Biochemist: What surface does this nanobody cover on its target, a transcriptional regulator from Companilactobacillus?

The target sequence is MFSYGKDTIAVAPGATIYEQIVDRKITISDFSQKIGMNKKDTEQLFTGKIEITPEIANKLTKILGIPTTFWLNMEAQYRDDLKQIKLEQKDSGCNFSKIEN

The starting nanobody is QVQLVESGGGLVQAEGSLRLSCLVSGDDFRYSRLGWYRQAPGKQREFVARIISDRNIYYADSVRGRFTISKDNSKKTLYLQMGSLQPEDTAVYYCRLLGYGNYWGQGTQVTVSS

Predicted structure:
Amino acid sequence: MFSYGKDTIAVAPGATIYEQIVDRKITISDFSQKIGMNKKDTEQLFTGKIEITPEIANKLTKILGIPTTFWLNMEAQYRDDLKQIKLEQKDSGCNFSKIEN
Amino acid sequence: QVQLVESGGGLVQAEGSLRLSCLVSGDDFRYSRLGWYRQAPGKQREFVARIISDRNIYYADSVRGRFTISKDNSKKTLYLQMGSLQPEDTAVYYCRLLGYGNYWGQGTQVTVSS
């Protein structure tokens, strides 16, 4: 669900999705049905292996009531943070972190 | 519109403690990702701590065990309890909210003297 470098952490939007369904007592099975994904794809959504497209963000809005722009902004920041982490690892030469996909 | 205002910075002796606060105006506090960053003179801004919920908290290795991040949804306030402070913790500390947009506070200076 997250990656980190020396100065940067990248946390998949799926971490927030997971917290929201837990808080609302929605089972992973029920969420998978509502979002139209099988169990494997749902887990990949939580871990950030599936990108949040506008279509996915729209479905999240319908399920969770949180606007599409929120999800798309989190996805954009996640991608930027991953890029920054790769730059930090390349520039620093340090073996202090790993990136989880 | 979202605004973030930090407070609680100041001068403290090594091994001392400070508590930073960040008051958030706006209506997306509860589910937004909140965090603290810091920037020492001549260095890049670095991650310190992040909270999504009480069960989803993460710390930079350099502060783990010494700092505690928390929030109070009813007060729309993010906190950073800093303990066992060292001179290398000297920096401007920034509150950050990631939600509908990317919002940063103005920063608060923390200075740790030996």

Structural biologist: It covers strands near the target's N-terminus, an adjoining helix carrying Glu19, and a helical patch around Phe70, Asn73 and Gln77. Numbering runs sequentially along each chain, not by an antibody scheme. All structures and binding effects here are computed, not measured.

Biochemist: Is the Gly101Asp mutant predicted to bind worse than the starting design?

Structural biologist: Yes, worse, so the start stays. Gly101 in CDR3 only grazes the target's Asn73, and with aspartate no reliable pose emerges. The loop may need glycine's flexibility.

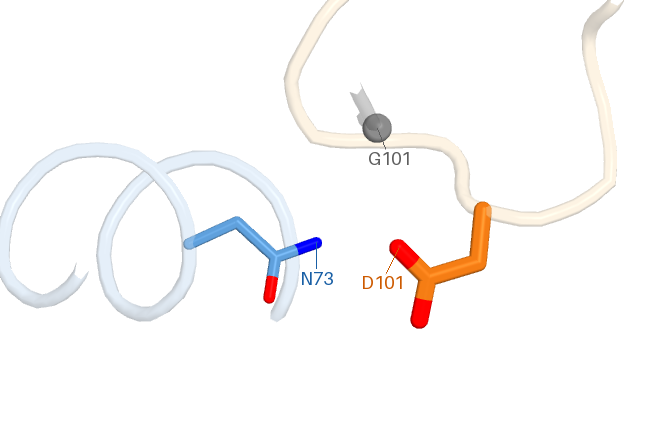
Gly101Asp beside the target's Asn73, with the old side chain gray, the new one orange and target residues blue. Throughout, dashed lines are the polar contacts of just the one model drawn; only those that persist from model to model count as bonds in the text.

Biochemist: Would Ser53Thr make binding worse or better?

Structural biologist: Worse, by prediction. Ser53 in CDR2 hydrogen-bonds to the target's Glu19. Threonine also has a hydroxyl, yet the mutant cannot be placed confidently, perhaps because the extra methyl fits poorly.

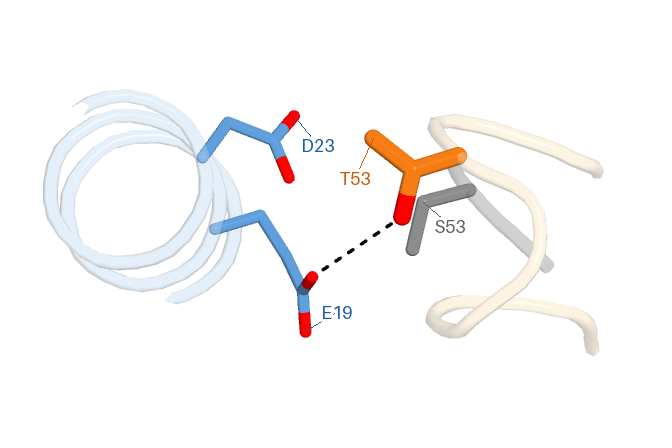
Ser53Thr with the target's Glu19 and Asp23.

Biochemist: Does Tyr100Glu lose or gain affinity?

Structural biologist: It gains a great deal of predicted affinity and becomes the best design so far. Tyr100 in CDR3 rests on the target's Pro67 and Phe70. Glutamate keeps both contacts and adds packing and a hydrogen bond with Thr69. The binder's Gly101 backbone and Asn102 also gain hydrogen bonds to the target's Asn73. This firmer anchoring probably outweighs some lost CDR2 packing.

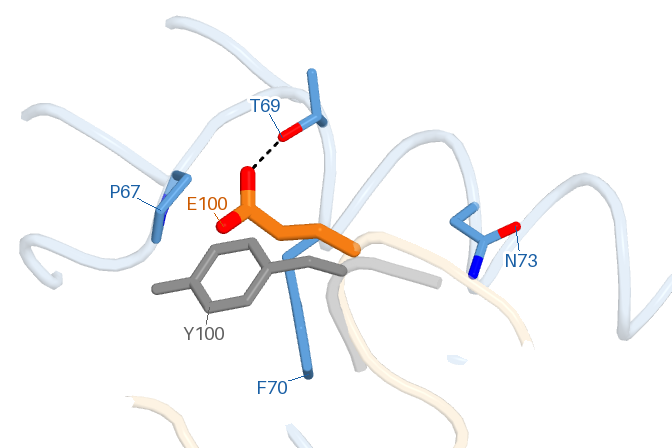
Tyr100Glu with the target's Pro67, Thr69, Phe70 and Asn73.

Biochemist: Do Tyr59Glu and Arg96Lys together improve or worsen binding?

Structural biologist: Neither; the pair looks neutral in the predictions and is not kept. In CDR2, position 59 gives up a faint contact with the target's Tyr4. In CDR3, Arg96 hydrogen-bonds to the target's Gln77, whereas lysine merely brushes Asp7 in a shifted pose. The binder's Arg33 loses its backbone partners, while its Tyr37 gains packing on the target's Asp7 and Ile9, which may compensate.

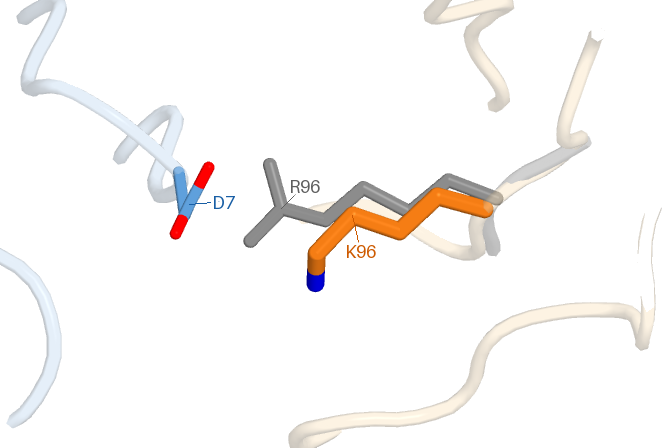
Arg96Lys near the target's Asp7, with the old binder laid onto the new pose.

Biochemist: Is Arg33Lys worse at binding than the best design so far?

Structural biologist: Yes, it is predicted to be far worse. Arg33 in CDR1 hydrogen-bonds to the target's Thr16 and the backbone of Val11 and Ala12, and packs against Val11 and Met74. Lysine gives no dependable pose, so positive charge alone seems insufficient.

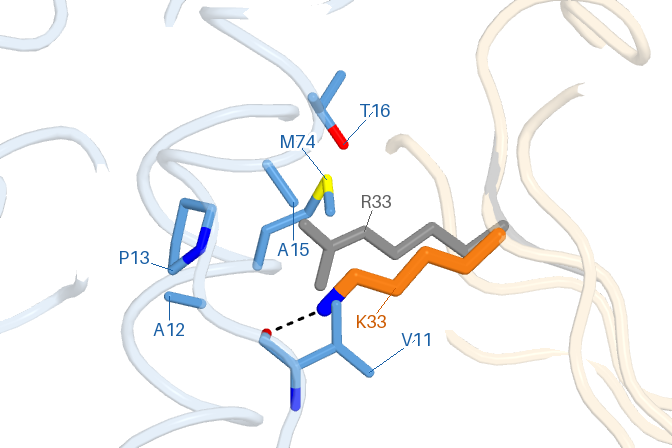
Arg33Lys with the target's Val11, Ala12, Thr16 and Met74.

Biochemist: Would Arg33Lys combined with Gly99Lys make binding worse or better?

Structural biologist: Much worse in the model, again without a trustworthy pose. Gly99 in CDR3 had hydrogen-bonded through its backbone to the target's Asn73. Since Arg33Lys alone is so damaging, this says little about lysine at 99.

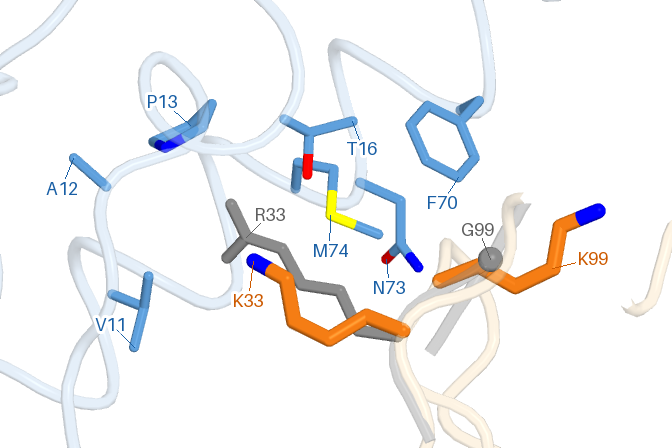
Arg33Lys and Gly99Lys laid onto the earlier design's pose, near the target's Val11, Thr16, Phe70 and Asn73.

Biochemist: Does the Ser53Gly and Arg96Lys mutant lose or gain affinity?

Structural biologist: It loses predicted affinity. Glycine has no hydroxyl for the target's Glu19, and Lys96 leaves Gln77 to skim Ile9. The pose shifts, breaking the backbone hydrogen bond between framework Phe47 and the target's Asp7. Arg96Lys was tolerated in another pairing, which casts suspicion on Ser53Gly without isolating it.

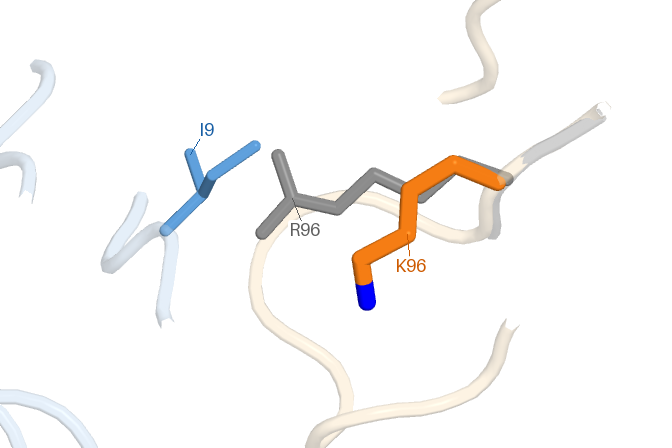
Arg96Lys near the target's Ile9, with the old binder laid onto the new pose.

Biochemist: Does Arg33Gln improve or worsen binding?

Structural biologist: It improves computed binding and joins Glu100 in the best design so far. Glutamine gives up arginine's bonds to the target backbone but retains the Thr16 hydrogen bond and the packing on Val11 and Met74. The binder's Arg50 now packs on Val11, and its Ile52 and Ser53 on Glu19. A shorter, neutral side chain may let CDR2 settle closer.

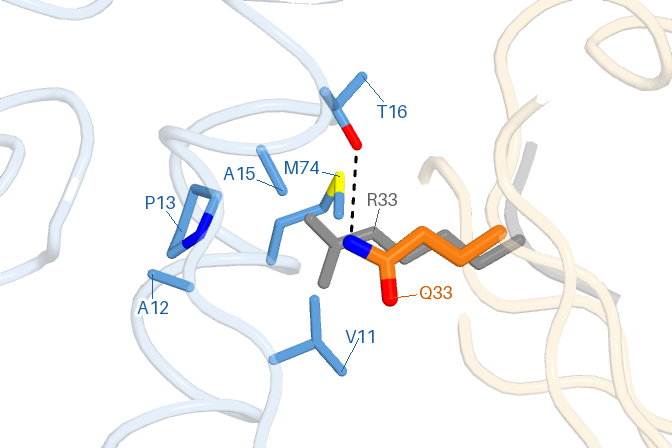
Arg33Gln with the target's Val11, Ala12, Thr16 and Met74.

Biochemist: Is Gly99Phe worse at binding than that design?

Structural biologist: Yes, far worse by prediction. Phenylalanine keeps the backbone bond to the target's Asn73 and adds packing on Phe70. However, the binder's Gln33 loses its bond to Thr16 and its Ile52 slips off Glu19. The bulk probably disturbs the wider fit, despite a new salt bridge from the binder's Arg50 to the target's Asp81.

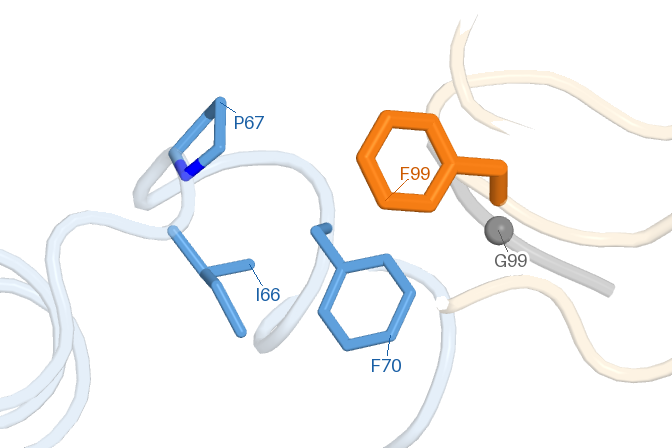
Gly99Phe with the target's Ile66, Pro67 and Phe70.

Biochemist: Would Tyr31Phe with Glu100Tyr make binding worse or better?

Structural biologist: Worse, as modelled. Tyr31 in CDR1 lies against the target's Ile66 and Phe70; phenylalanine keeps both and adds Gln20. Restoring Tyr100 removes the hydrogen bond to the target's Thr69. Undoing that earlier gain could explain the drop, but the two swaps are not separated here.

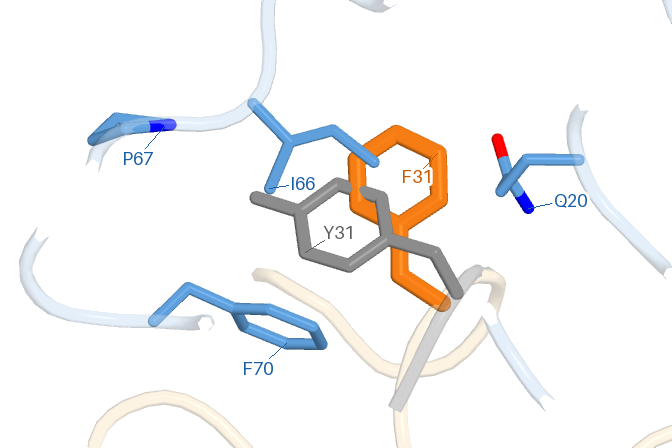
Tyr31Phe with the target's Gln20, Ile66, Pro67 and Phe70.

Biochemist: Does Asn102Trp lose or gain affinity?

Structural biologist: The predicted loss is large. Asn102 in CDR3 hydrogen-bonds to the target's Asn73 and Gln77. Tryptophan replaces those bonds with packing on Ala76 and Gln77, apparently a poor trade on a helix face lined with amides.

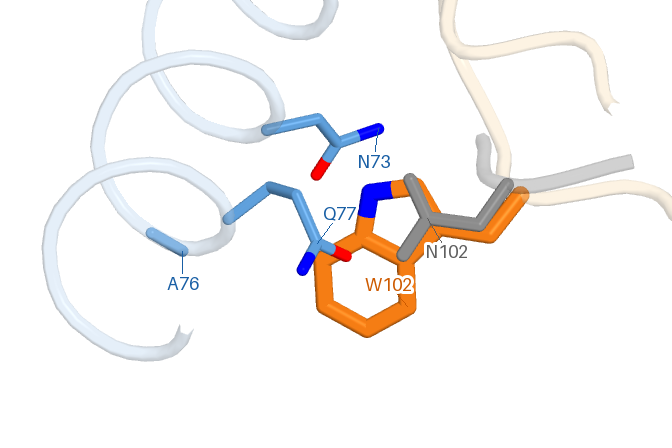
Asn102Trp with the target's Asn73, Ala76 and Gln77.

Biochemist: Does Tyr31Arg improve or worsen binding?

Structural biologist: It sharply worsens computed binding. Arginine still reaches the target's Ile66 and Phe70, but a flexible, charged side chain probably suits that hydrophobic patch less than a ring does. The binder's Gln33 also loses its bond to Thr16, and its Phe47 comes away from Tyr4 and Thr8.

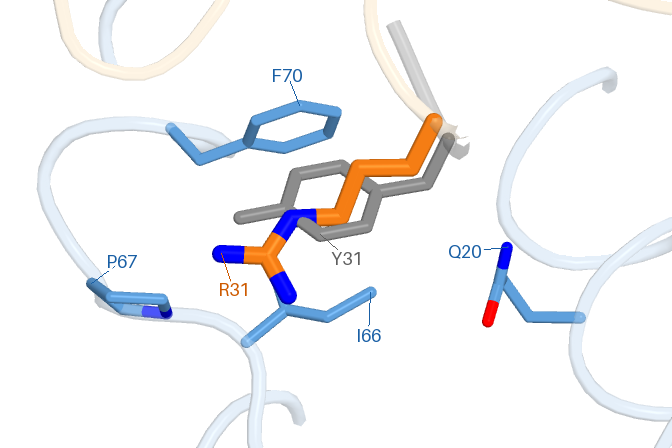
Tyr31Arg with the target's Gln20, Ile66, Pro67 and Phe70.

Biochemist: Is the Arg30Ser and Ile52Val mutant worse at binding than the best design so far?

Structural biologist: No, it is predicted to be better, and both swaps carry forward. Position 30 in CDR1 has no lasting target contact with either residue. In CDR2, Ile52 packs on the target's Ala15 and Glu19, and valine adds Thr16, though the binder's Asn56 loses a hydrogen bond to Glu19. The smaller side chain may sit more snugly on the helix, but neither swap can be credited alone.

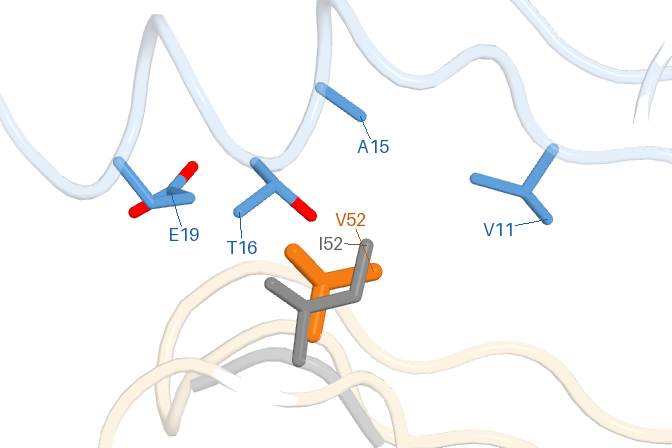
Ile52Val with the target's Val11, Ala15, Thr16 and Glu19.

Biochemist: Would Arg96Leu make binding worse or better?

Structural biologist: Neither, according to the prediction, so arginine stays. Leucine loses the hydrogen bond and packing with the target's Gln77, and the binder's Gly101 loses its bond to Asn73. The contacts don't explain why this costs so little.

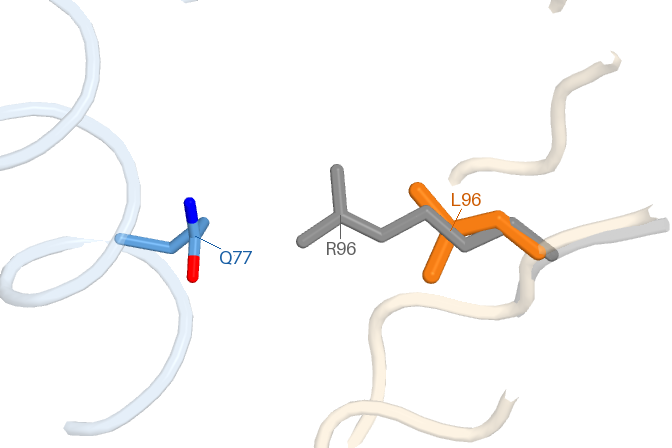
Arg96Leu with the target's Gln77.

Biochemist: Does Gln33Tyr lose or gain affinity?

Structural biologist: It loses much of its predicted affinity. Tyrosine still packs on the target's Val11 and Met74 but drops the Thr16 hydrogen bond, and the binder's Val52 leaves Ala15. Arginine and glutamine both made that bond, while lysine gave no clear pose, so the site seems to need a precisely placed polar group.

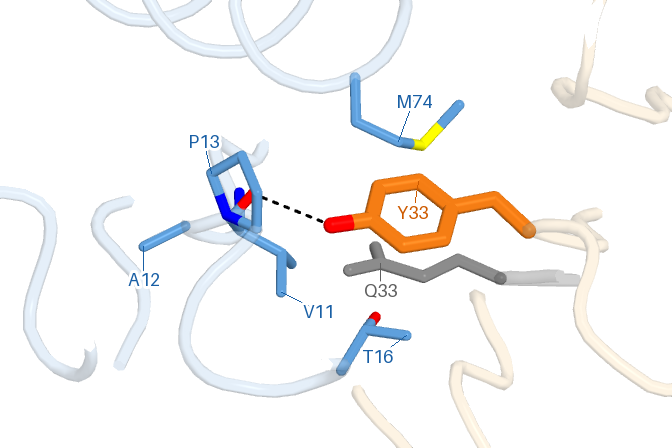
Gln33Tyr with the target's Val11, Thr16 and Met74.

Biochemist: Does Tyr58Met improve or worsen binding?

Structural biologist: It worsens modelled binding. Tyr58 in CDR2 covers Phe2, Ile9 and Val11 on the target's strands. Methionine misses Val11, and the binder's Val52 and Asn56 lose packing on the adjoining helix. A broad ring probably spans this hydrophobic surface better.

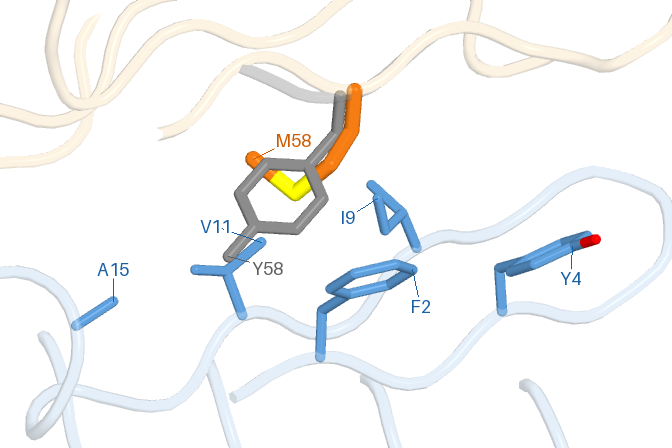
Tyr58Met with the target's Phe2, Tyr4, Ile9 and Val11.

Biochemist: Is Ser53Asp worse at binding than the best design so far?

Structural biologist: Yes, it is expected to be worse. Aspartate replaces the hydrogen bond to the target's Glu19 with a nearby like charge, and the binder's Arg55 loses its salt bridge to that glutamate. Repulsion is a likely cause. With the threonine and glycine mutants, this suggests a need for a small, unbranched hydrogen-bond donor.

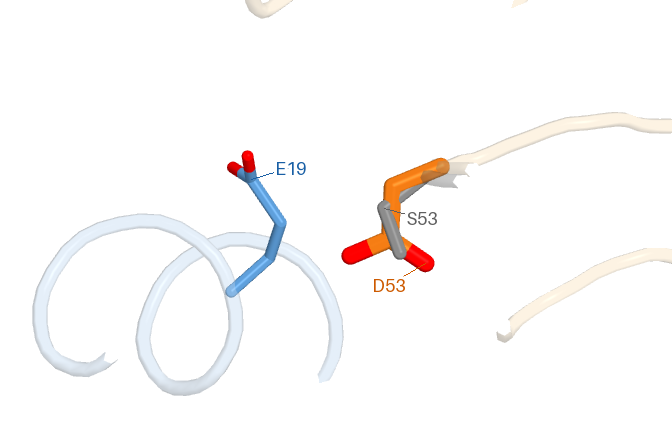
Ser53Asp with the target's Glu19.

Biochemist: Would Tyr31Met make binding worse or better?

Structural biologist: Far worse, by prediction. Methionine touches the target's Gln20 and Ile66 but loses Phe70, and the binder's Gln33 detaches from Val11 and Thr16. As with arginine, removing the ring seems to unsettle neighboring contacts.

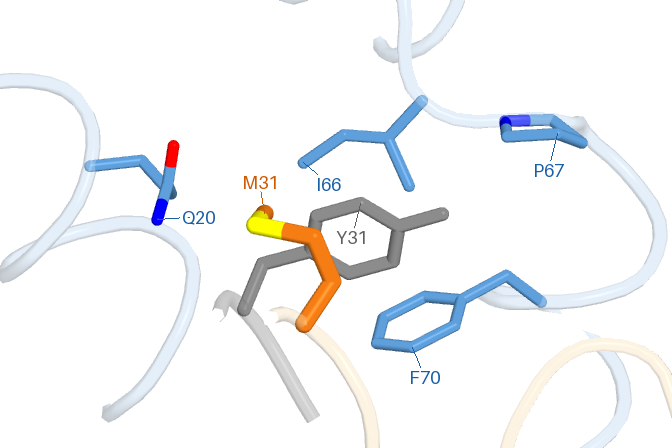
Tyr31Met with the target's Gln20, Ile66, Pro67 and Phe70.

Biochemist: Which design is best overall?

Structural biologist: The one carrying Arg30Ser, Arg33Gln, Ile52Val and Tyr100Glu. It is predicted to bind far better than the start, with a confidently modelled interface.

Its sequence is QVQLVESGGGLVQAEGSLRLSCLVSGDDFSYSQLGWYRQAPGKQREFVARIVSDRNIYYADSVRGRFTISKDNSKKTLYLQMGSLQPEDTAVYYCRLLGEGNYWGQGTQVTVSS

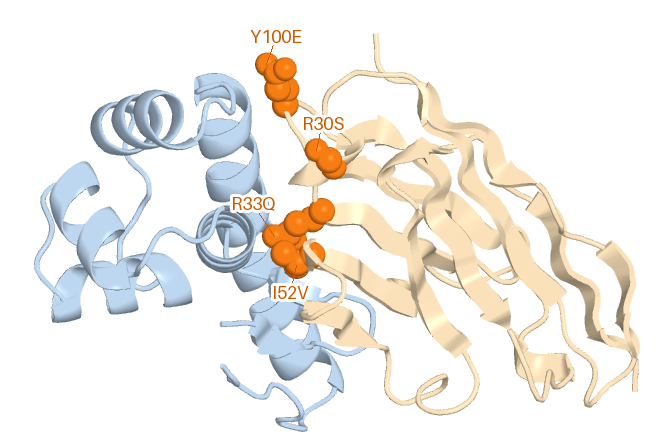
The whole final complex, with the target pale blue, the binder pale orange and the side chains that differ from the start as orange spheres.

Biochemist: What does this target want from a binder?

Structural biologist: The predictions favor aromatic rings on its hydrophobic patches: the binder's Tyr31 on Ile66 and Phe70, and Tyr58 on Phe2, Ile9 and Val11. Between them, they favor glutamine at 33, hydrogen-bonded to the target's Thr16, and valine at 52, though that swap came paired with Ser30.

The target's Glu19 is well served by the binder's Ser53 and by Arg55, which forms salt bridges with both Glu19 and Asp23. In CDR3, the predictions favor glutamate at 100 for the target's Thr69, asparagine at 102 for Asn73 and Gln77, and glycines at 99 and 101, whose backbones bond to Asn73. Position 96 appears more forgiving.

They disfavor bulky rings at 33, 99 and 102, lysine at 33, flexible replacements for the tyrosines at 31 and 58, threonine at 53, and aspartate at 53 or 101.